A nanobody against the addiction module toxin RelE

The surface that the nanobody covers on RelE, an addiction module toxin from Desulfitobacteriaceae, is largely helical. Exposed aromatic side chains lie among charged and polar ones, with the target's N-terminus and a short loop alongside. All structures and outcomes described here are predictions from a structural model and have not been verified by experiment.

Target sequence: MRFYKGWNIIKIKYKNKKIQKQCTDYCLAKKDFGVQVAEKLFSLIEFINNACNLNDVAVIPTHHLHPLHGARNGEFSLDLGRRLGWRLIVIPLNDEGNKWDTNDISIIYKSTSVILVLEVSNHYE

Starting nanobody: EVQLVESGGGVVQPGGSLRLSCVASRIIPRPFAKAWYRQTPGNQRDWLATILLSGLTNYADSVKGRFTVSRDNAKNTVYLQMNSLRPEDTALYYCRDLIFDYWGQGTLVTVSS

Structure prediction before any mutation:
Amino acid sequence: MRFYKGWNIIKIKYKNKKIQKQCTDYCLAKKDFGVQVAEKLFSLIEFINNACNLNDVAVIPTHHLHPLHGARNGEFSLDLGRRLGWRLIVIPLNDEGNKWDTNDISIIYKSTSVILVLEVSNHYE
Amino acid sequence: EVQLVESGGGVVQPGGSLRLSCVASRIIPRPFAKAWYRQTPGNQRDWLATILLSGLTNYADSVKGRFTVSRDNAKNTVYLQMNSLRPEDTALYYCRDLIFDYWGQGTLVTVSS
């Protein structure tokens, strides 16, 4: 794990101003999600900002990073607390700023340096 | 194996101060987000304060202005400075790593005259 110096770290983009505020304004996150989810959310965002790629994120078991399917193809889920039922939903972006075309998640995890944050949700699926 | 060790608890009179320490083992190699909790018998653990790697802090309303969380990254240690202690602050105090979800064993704080 290489969390030092920040060279080639993951860049986070947000789908809209609302999700951006929810992930950067702690008072709003507490109001919208409760204190436990907000603390996990802020710790996760900070972890991702210090990761070189998504593989660094994926190897931490508590994150439970995994792809979604069907109508949500190309979207990935991260846990926001064991037994809390909340998730951070993101889209890993390729070098062109688009969803990956490949189905190979190990390529996506090693090669993603930009993610798009879509939502914080307690609705799985 | 033990990943987090709390210390600094003890007996103190109302209005007194204590400083708790939480030392993280080398298995937790970065000082990512840590939080302090406390627990009274028969109750769930209550969140008190969080400190992020960036140094950003957040506090429960019940302890704002009296408790301060800080860190020493070279020692992989987080502190909880507790001032103006009250009898209702009597509890077992825990440190938690928010990335790995590790908990320490707790350190007992008793506030009584």
């Amino acid at each position: 794990m290489r969390f030092y110096k920040g060279w080639n770290i993951i860049k986070i983009k947000y789908k809209n101003k609302k999700i951006q505020k929810q992930c950067t304004d702690y008072c709003l996150a507490k109001k919208d999600f409760g204190v436990q989810v907000a603390e996990k959310l802020f710790s996760l965002i900070e972890f991702i900002n210090n990761a070189c790629n998504l593989n660094d994120v994926a190897v931490i078991p508590t994150h439970h990073l995994h792809p979604l399917h069907g109508a949500r193809n190309g979207e990935f889920s991260l846990d926001l607390g064991r037994r809390l039922g909340w998730r951070l939903i993101v889209i890993p972006l390729n070098d062109e700023g688009n969803k990956w075309d490949t189905n190979d998640i190990s390529i996506i995890y090693k090669s993603t340096s930009v993610i798009l944050v879509l939502e914080v949700s307690n609705h799985y699926e | 194996e033990v990943q987090l060790v709390e210390s600094g608890g003890g007996v103190v009179q109302p209005g007194g101060s204590l400083r708790l320490s939480c030392v993280a083992s080398r298995i937790i190699p970065r000082p990512f987000a840590k939080a302090w909790y406390r627990q009274t018998p028969g109750n769930q653990r209550d969140w008190l304060a969080t400190i992020l790697l960036s140094g950003l802090t957040n506090y429960a309303d019940s302890v704002k202005g009296r408790f301060t969380v800080s860190r020493d990254n070279a020692k992989n240690t987080v502190y909880l400075q507790m001032n103006s202690l009250r009898p209702e602050d009597t509890a077992l105090y825990y440190c938690r790593d928010l990335i790995f979800d590790y908990w320490g064993q707790g350190t007992l704080v008793t506030v009584s005259s």

Numbering runs sequentially along each chain and follows no antibody scheme. The binder's CDR1 lies against target Phe3, Phe47 and Asn50, its CDR2 against Tyr26, Glu39, Phe42 and Glu46, and its CDR3 reaches Lys40, Ser43, Phe47, Ile60 and Thr62. Each candidate carries swaps in the binder and is compared with the reference, the best design so far, initially the starting nanobody.

The first candidate combines R30S and F32H in CDR1. Arg30 rests on target Phe3 and hydrogen bonds to its backbone and to Asn50, while Phe32 lies against Phe3, Phe47 and Asn50. The pair is predicted to bind far worse, and no reliable complex emerges. Smaller, polar side chains probably cover this aromatic patch poorly, though neither swap can be singled out.

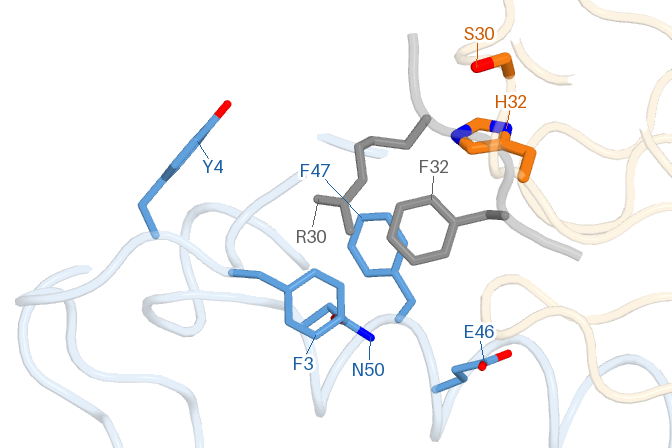
R30S and F32H near target Phe3, Phe47 and Asn50, with old side chains in gray, new ones in orange and target residues in blue. The close-ups each come from a single predicted structure, whose polar contacts are dashed; the text goes by what most predictions agree on, which may be fewer bonds.

F32N comes with S54Y in CDR2, where the backbone of Ser54 hydrogen bonds to target Glu46 and Phe32 again starts on the aromatic patch. Predicted binding is much worse, with the binder's placement uncertain. Loss of the ring at 32, added bulk at 54, or both may be responsible.

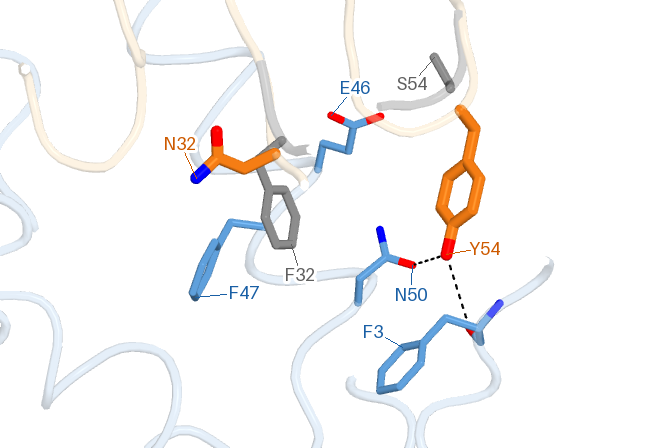
F32N and S54Y near target Phe3, Glu46, Phe47 and Asn50.

A33S and F100R alter CDR1 and CDR3, where Ala33 touches target Ser43 and Phe100 leans on Ile60. This candidate is also predicted to bind far worse. Both swaps make a nonpolar contact more polar, but without a dependable structure their effects cannot be separated.

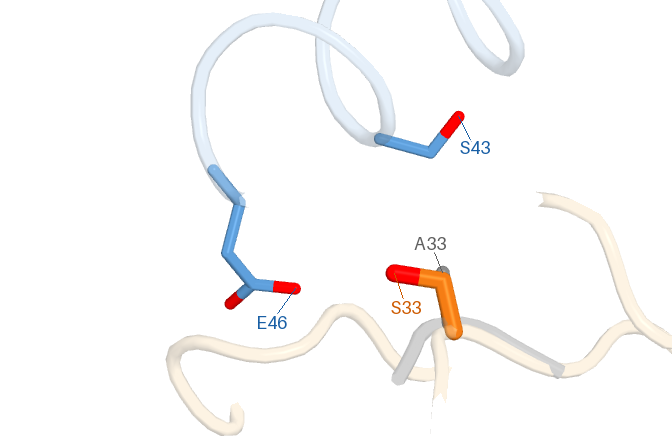
A33S, overlaid on the reference pose, near target Ser43 and Glu46.

The next candidate pairs S54H with I99Q. Ser54 holds target Glu46 through its backbone, and Ile99 in CDR3 sits against Ser43 and Phe47 with a backbone hydrogen bond to Thr62. The model predicts much worse binding and settles on no clear arrangement. A polar amide may be a poor neighbour for Phe47, although the histidine could also contribute.

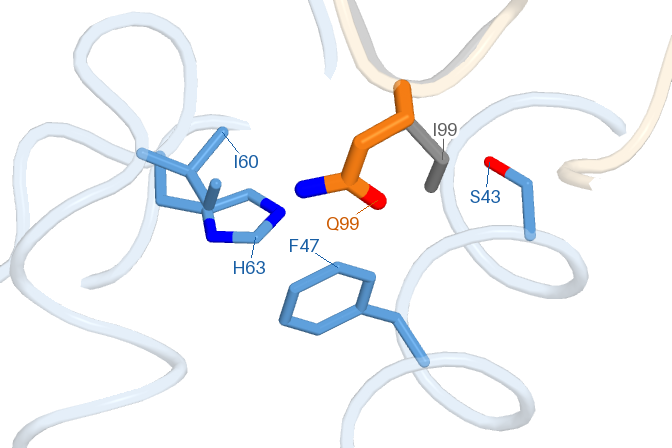
I99Q, overlaid on the reference pose, near target Ser43, Phe47 and Ile60.

L52G removes the CDR2 side chain that rests on target Phe42. Alone, it is enough to make predicted binding far worse, leaving the docking unresolved. Glycine offers no cover for the ring and may loosen the loop, so this position probably needs a substantial side chain.

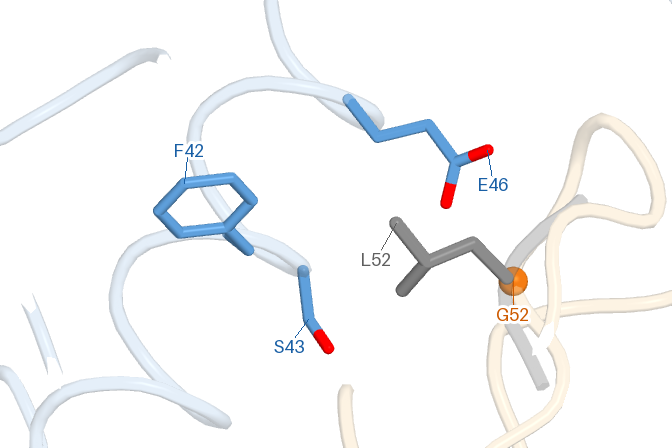
L52G near target Phe42, Ser43 and Glu46.

S54I places a branched hydrocarbon where the serine backbone bonds to target Glu46. It is predicted to bind far worse, and no trustworthy pose is found. Isoleucine may crowd the glutamate or disfavor the backbone shape that the bond requires.

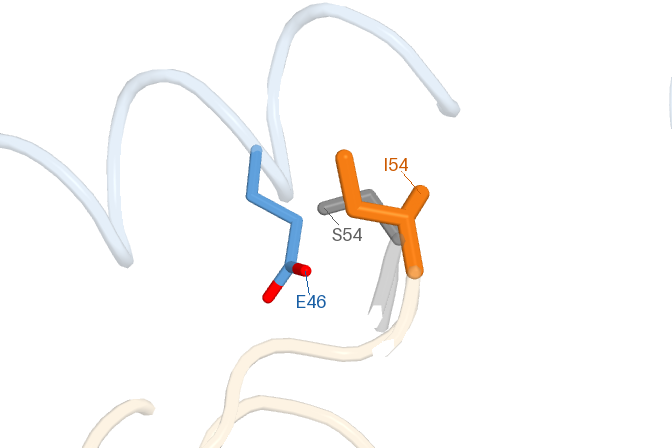
S54I beside target Glu46.

In CDR3, L98F accompanies D101G. The backbone of Leu98 hydrogen bonds to target Lys40, while Asp101 forms a salt bridge with that lysine and touches Thr62. Much worse binding is predicted, with no well-defined complex. Losing the acid plausibly matters, since it leaves binder Arg96 close to the like-charged Lys40 without that counterweight, but the larger ring at 98 may also interfere.

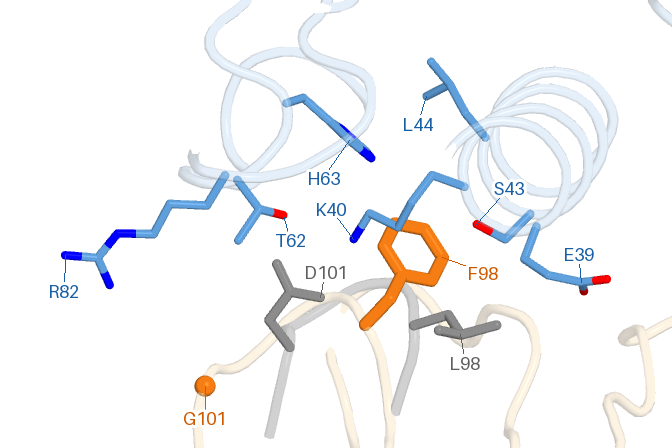
L98F and D101G, overlaid on the reference pose, near target Lys40, Ser43 and Thr62.

S54G strips the side chain from the serine whose backbone meets target Glu46. This candidate is predicted to bind about as well as the reference, which stays in place. Glycine keeps the backbone hydrogen bond, suggesting that the hydroxyl is dispensable here and that the difficulty with isoleucine lies in its size or shape.

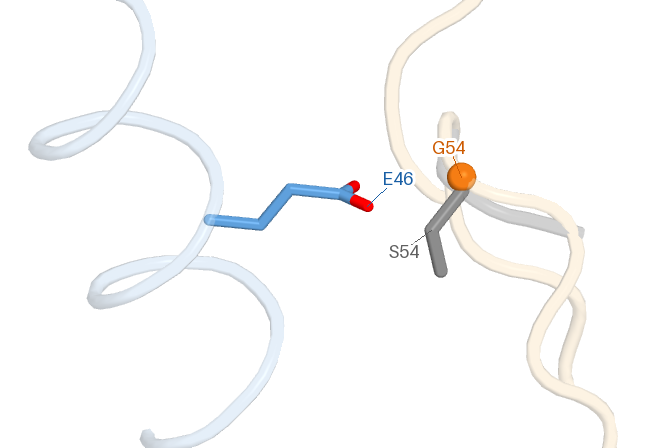
S54G beside target Glu46.

A33S, now alone, adds a hydroxyl to the methyl group that touches target Ser43. The prediction is for worse binding. Ser33 only grazes Ser43, and binder Arg30 and Phe32 lose their contacts with target Asn50, although framework Trp47 gains a hydrogen bond to target Glu39. The hydroxyl seems to shift CDR1 out of its close fit.

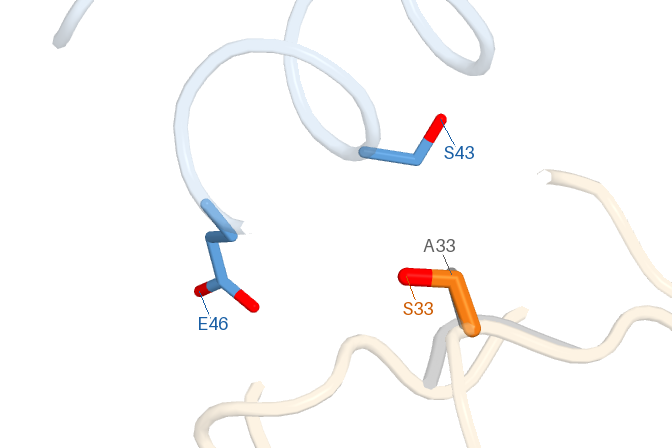
A33S near target Ser43 and Glu46.

L52H and L53R change neighbouring CDR2 leucines. Leu52 covers target Phe42, and Leu53 lies along Glu46 and bonds to it through the backbone. Together they are predicted to bind far worse, and the model cannot place the binder with confidence. An arginine beside a glutamate looks attractive, but any charge benefit may be outweighed by the lost nonpolar packing.

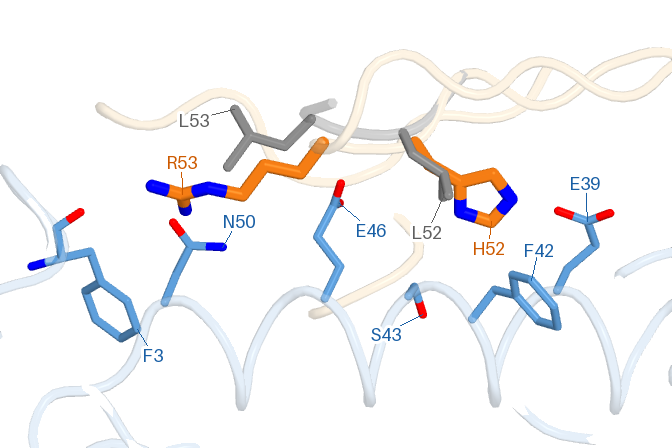
L52H and L53R, overlaid on the reference pose, near target Phe42 and Glu46.

L52Y puts a phenol ring in place of the leucine on target Phe42. The candidate is predicted to bind far better and becomes the reference. Tyr52 keeps the Phe42 contact, extends to Ser43 and Glu46, and hydrogen bonds to Glu39. Binder Leu98 now touches target Ser43, while Ala33 no longer does. Tyrosine probably suits this mixed surface because it offers both a ring for the phenylalanine and a hydroxyl for the acid.

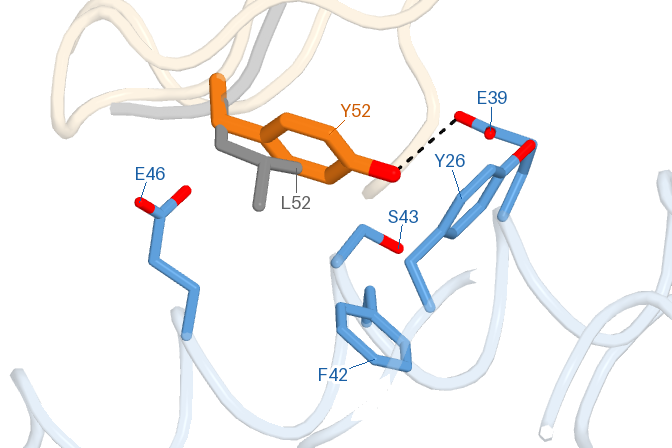
L52Y near target Glu39, Phe42, Ser43 and Glu46.

On this background, R30Y is combined with F100R. Arg30 by now makes only a glancing contact with target Asn50, and Phe100 rests on Ile60. Predicted binding is better, so both swaps join Tyr52 in the reference. Tyr30 lies against target Met1 and Phe3, and Arg100 keeps the Ile60 contact, presumably through its hydrocarbon stem. The new packing at the N-terminus is a plausible source of the gain, but neither swap is tested alone.

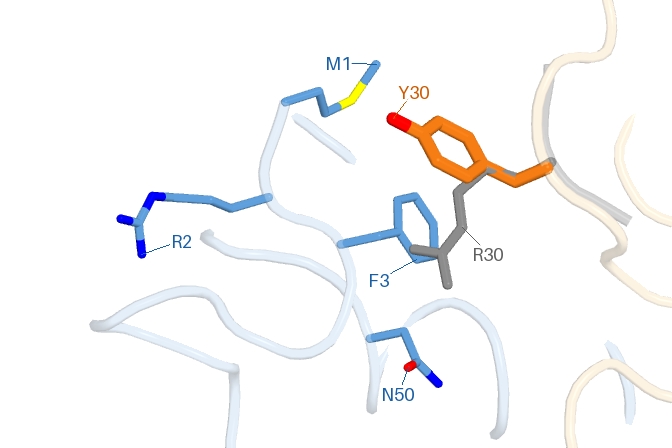
R30Y near target Met1, Phe3 and Asn50.

L53F and I99L both preserve hydrophobic character. Leu53 bonds to target Glu46 through its backbone and touches Glu46 and Asn50, while Ile99 meets Ser43, Phe47 and Thr62. The candidate is predicted to bind far worse and yields no credible pose. At one or both positions, shape appears to matter as well as hydrophobicity.

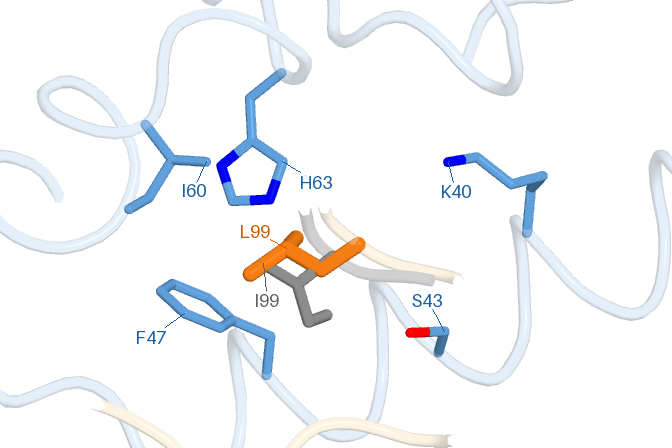
I99L near target Ser43, Phe47 and Ile60.

Y30I is paired with N58F in CDR2, where Tyr30 spans target Met1 and Phe3 and Asn58 touches Tyr26. The model predicts far worse binding. Ile30 retains only Phe3, while Phe58 reaches both Tyr26 and Phe42. Around target Glu39, binder Tyr52 loses its hydrogen bond and Thr50 its packing, as Tyr37 and Trp47 form new hydrogen bonds; Tyr52 also picks up Glu46. The added contacts apparently do not make up for losing Met1 and disturbing the arrangement at Glu39.

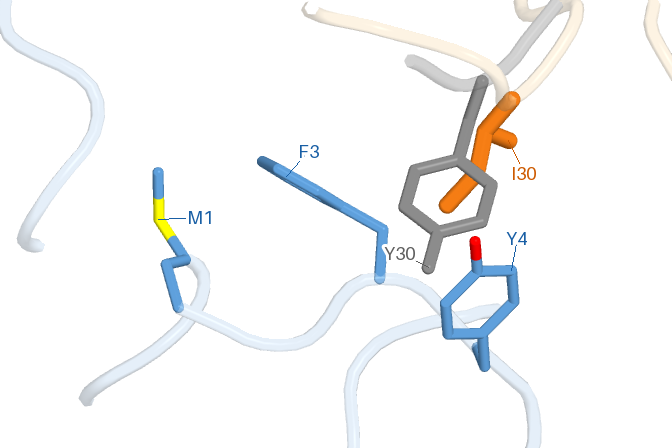
Y30I near target Met1, Phe3 and Tyr4.

S54H is next tried alone, replacing a serine that now hydrogen bonds to target Glu46 through both backbone and side chain. It is predicted to bind worse. His54 merely brushes Glu46 and Asn50, and the hydrogen bonds are gone, although binder Phe32 and Tyr52 gain contact with Glu46. As with isoleucine, a larger residue seems to hinder close approach to the glutamate.

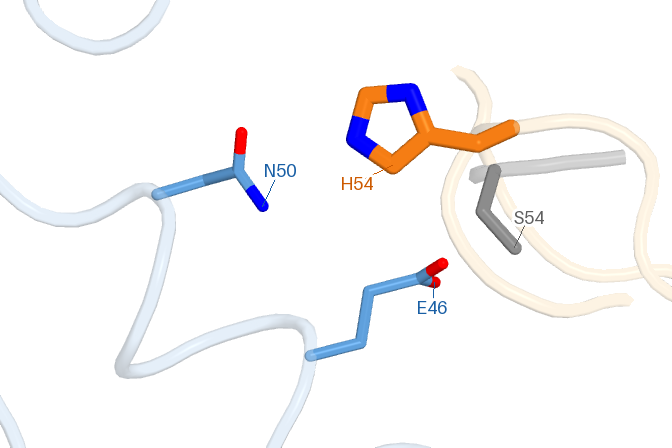
S54H near target Glu46 and Asn50.

Another candidate joins Y52R to L98M. Tyr52 bonds to target Glu39 and covers Phe42 and Ser43, while Leu98 touches Ser43 and bonds to Lys40 through its backbone. Predicted binding is much worse, and the binder's position becomes uncertain. Arginine could in principle pair with Glu39, but probably cannot replace the ring on Phe42; the methionine's share is unknown.

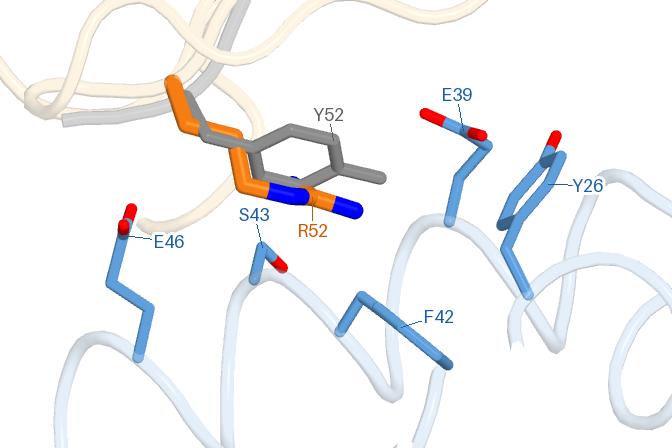
Y52R, overlaid on the reference pose, near target Glu39, Phe42 and Ser43.

Y30M and N58Q revisit the tyrosine on target Met1 and Phe3 and the asparagine on Tyr26. This pair is predicted to bind worse. Gln58 keeps the Tyr26 contact, but Met30 touches only Phe3, and binder Phe32 loses its own contact with that ring. Reduced coverage of the N-terminus is a likely cause, though the swaps are not separated.

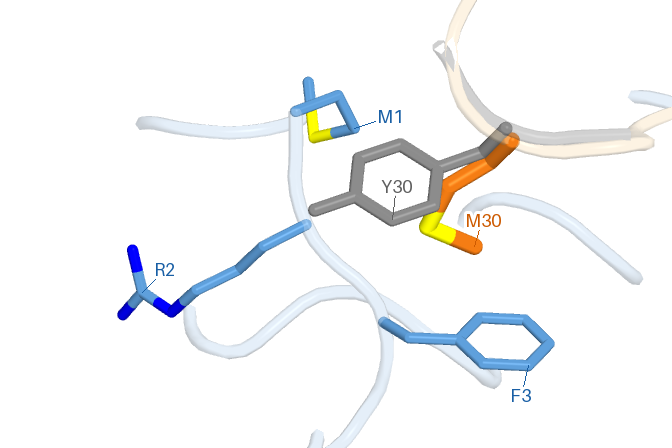
Y30M near target Met1, Arg2 and Phe3.

I99W enlarges the residue that sits against target Ser43 and Phe47 and bonds to Thr62 through its backbone. Far worse binding is predicted, with no convincing complex. The indole is probably too large for a space that isoleucine fits closely.

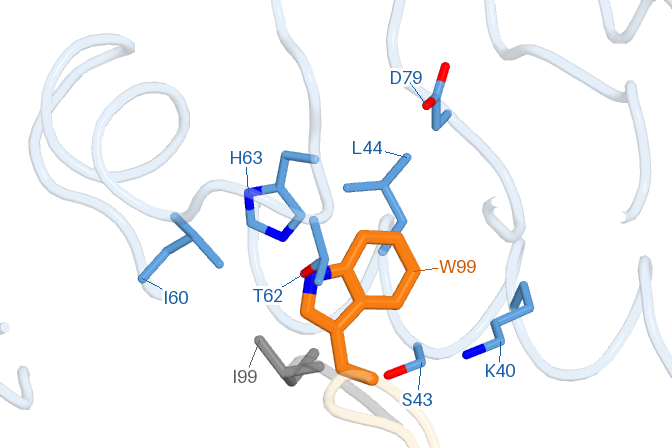
I99W near target Ser43, Ile60, Thr62 and His63.

F32W enlarges the ring lying against target Phe3, Phe47 and Asn50. It too is predicted to bind far worse. Trp32 keeps only Phe47, and binder Asp101 loses contact with target Thr62. The wider ring seems unable to sit as phenylalanine does, with effects reaching CDR3.

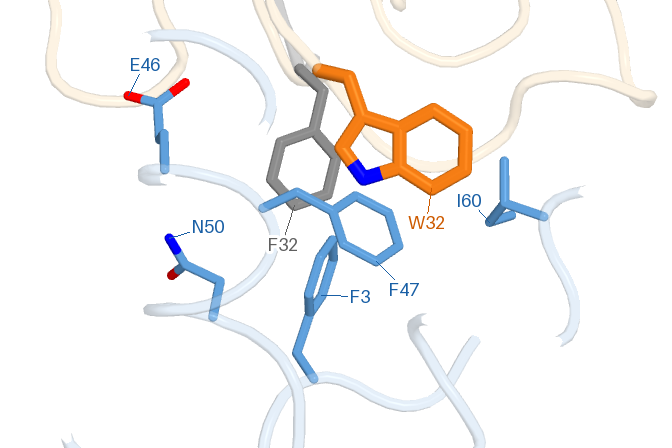
F32W near target Phe3, Phe47 and Asn50.

The best design overall carries R30Y, L52Y and F100R. It is predicted to bind far better than the starting nanobody, and its interface is modelled with confidence.

Final nanobody: EVQLVESGGGVVQPGGSLRLSCVASRIIPYPFAKAWYRQTPGNQRDWLATIYLSGLTNYADSVKGRFTVSRDNAKNTVYLQMNSLRPEDTALYYCRDLIRDYWGQGTLVTVSS

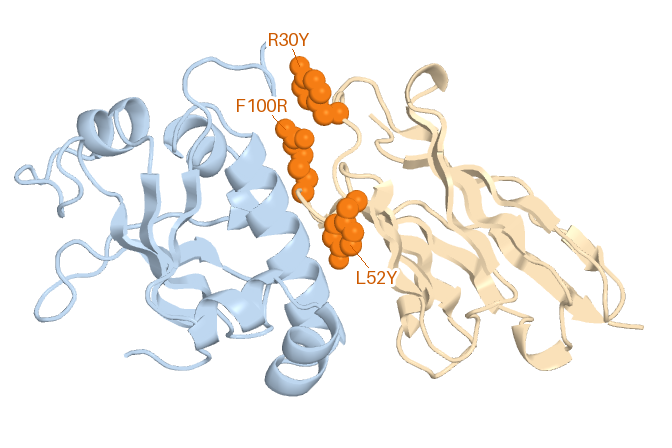
The final complex, with the target in pale blue, the binder in pale orange and side chains that differ from the start as orange spheres.

Against this target, the predictions favor aromatic side chains of the right shape. The clearest case is binder Tyr52, which covers target Phe42 while bonding to Glu39. Phenylalanine at 32 suits the patch formed by target Phe3, Phe47 and Asn50, and isoleucine at 99 suits the space beside Ser43 and Phe47. Tyrosine at 30, reaching target Met1 and Phe3, is also favored, though only on evidence from paired swaps. Arginine at 100 is compatible with target Ile60.

The favored designs also satisfy the target's charged residues. Binder Thr50 joins Tyr52 at Glu39, Leu53 and a small residue at 54 present their backbone to Glu46, and Asp101 and the Leu98 backbone engage Lys40. The predictions argue against tryptophan at 32 or 99, glycine at 52, bulk at 54 and serine at 33. Less certainly, since those swaps come in pairs, they discourage polar replacements at 32, 53 and 99 and removal of the acid at 101.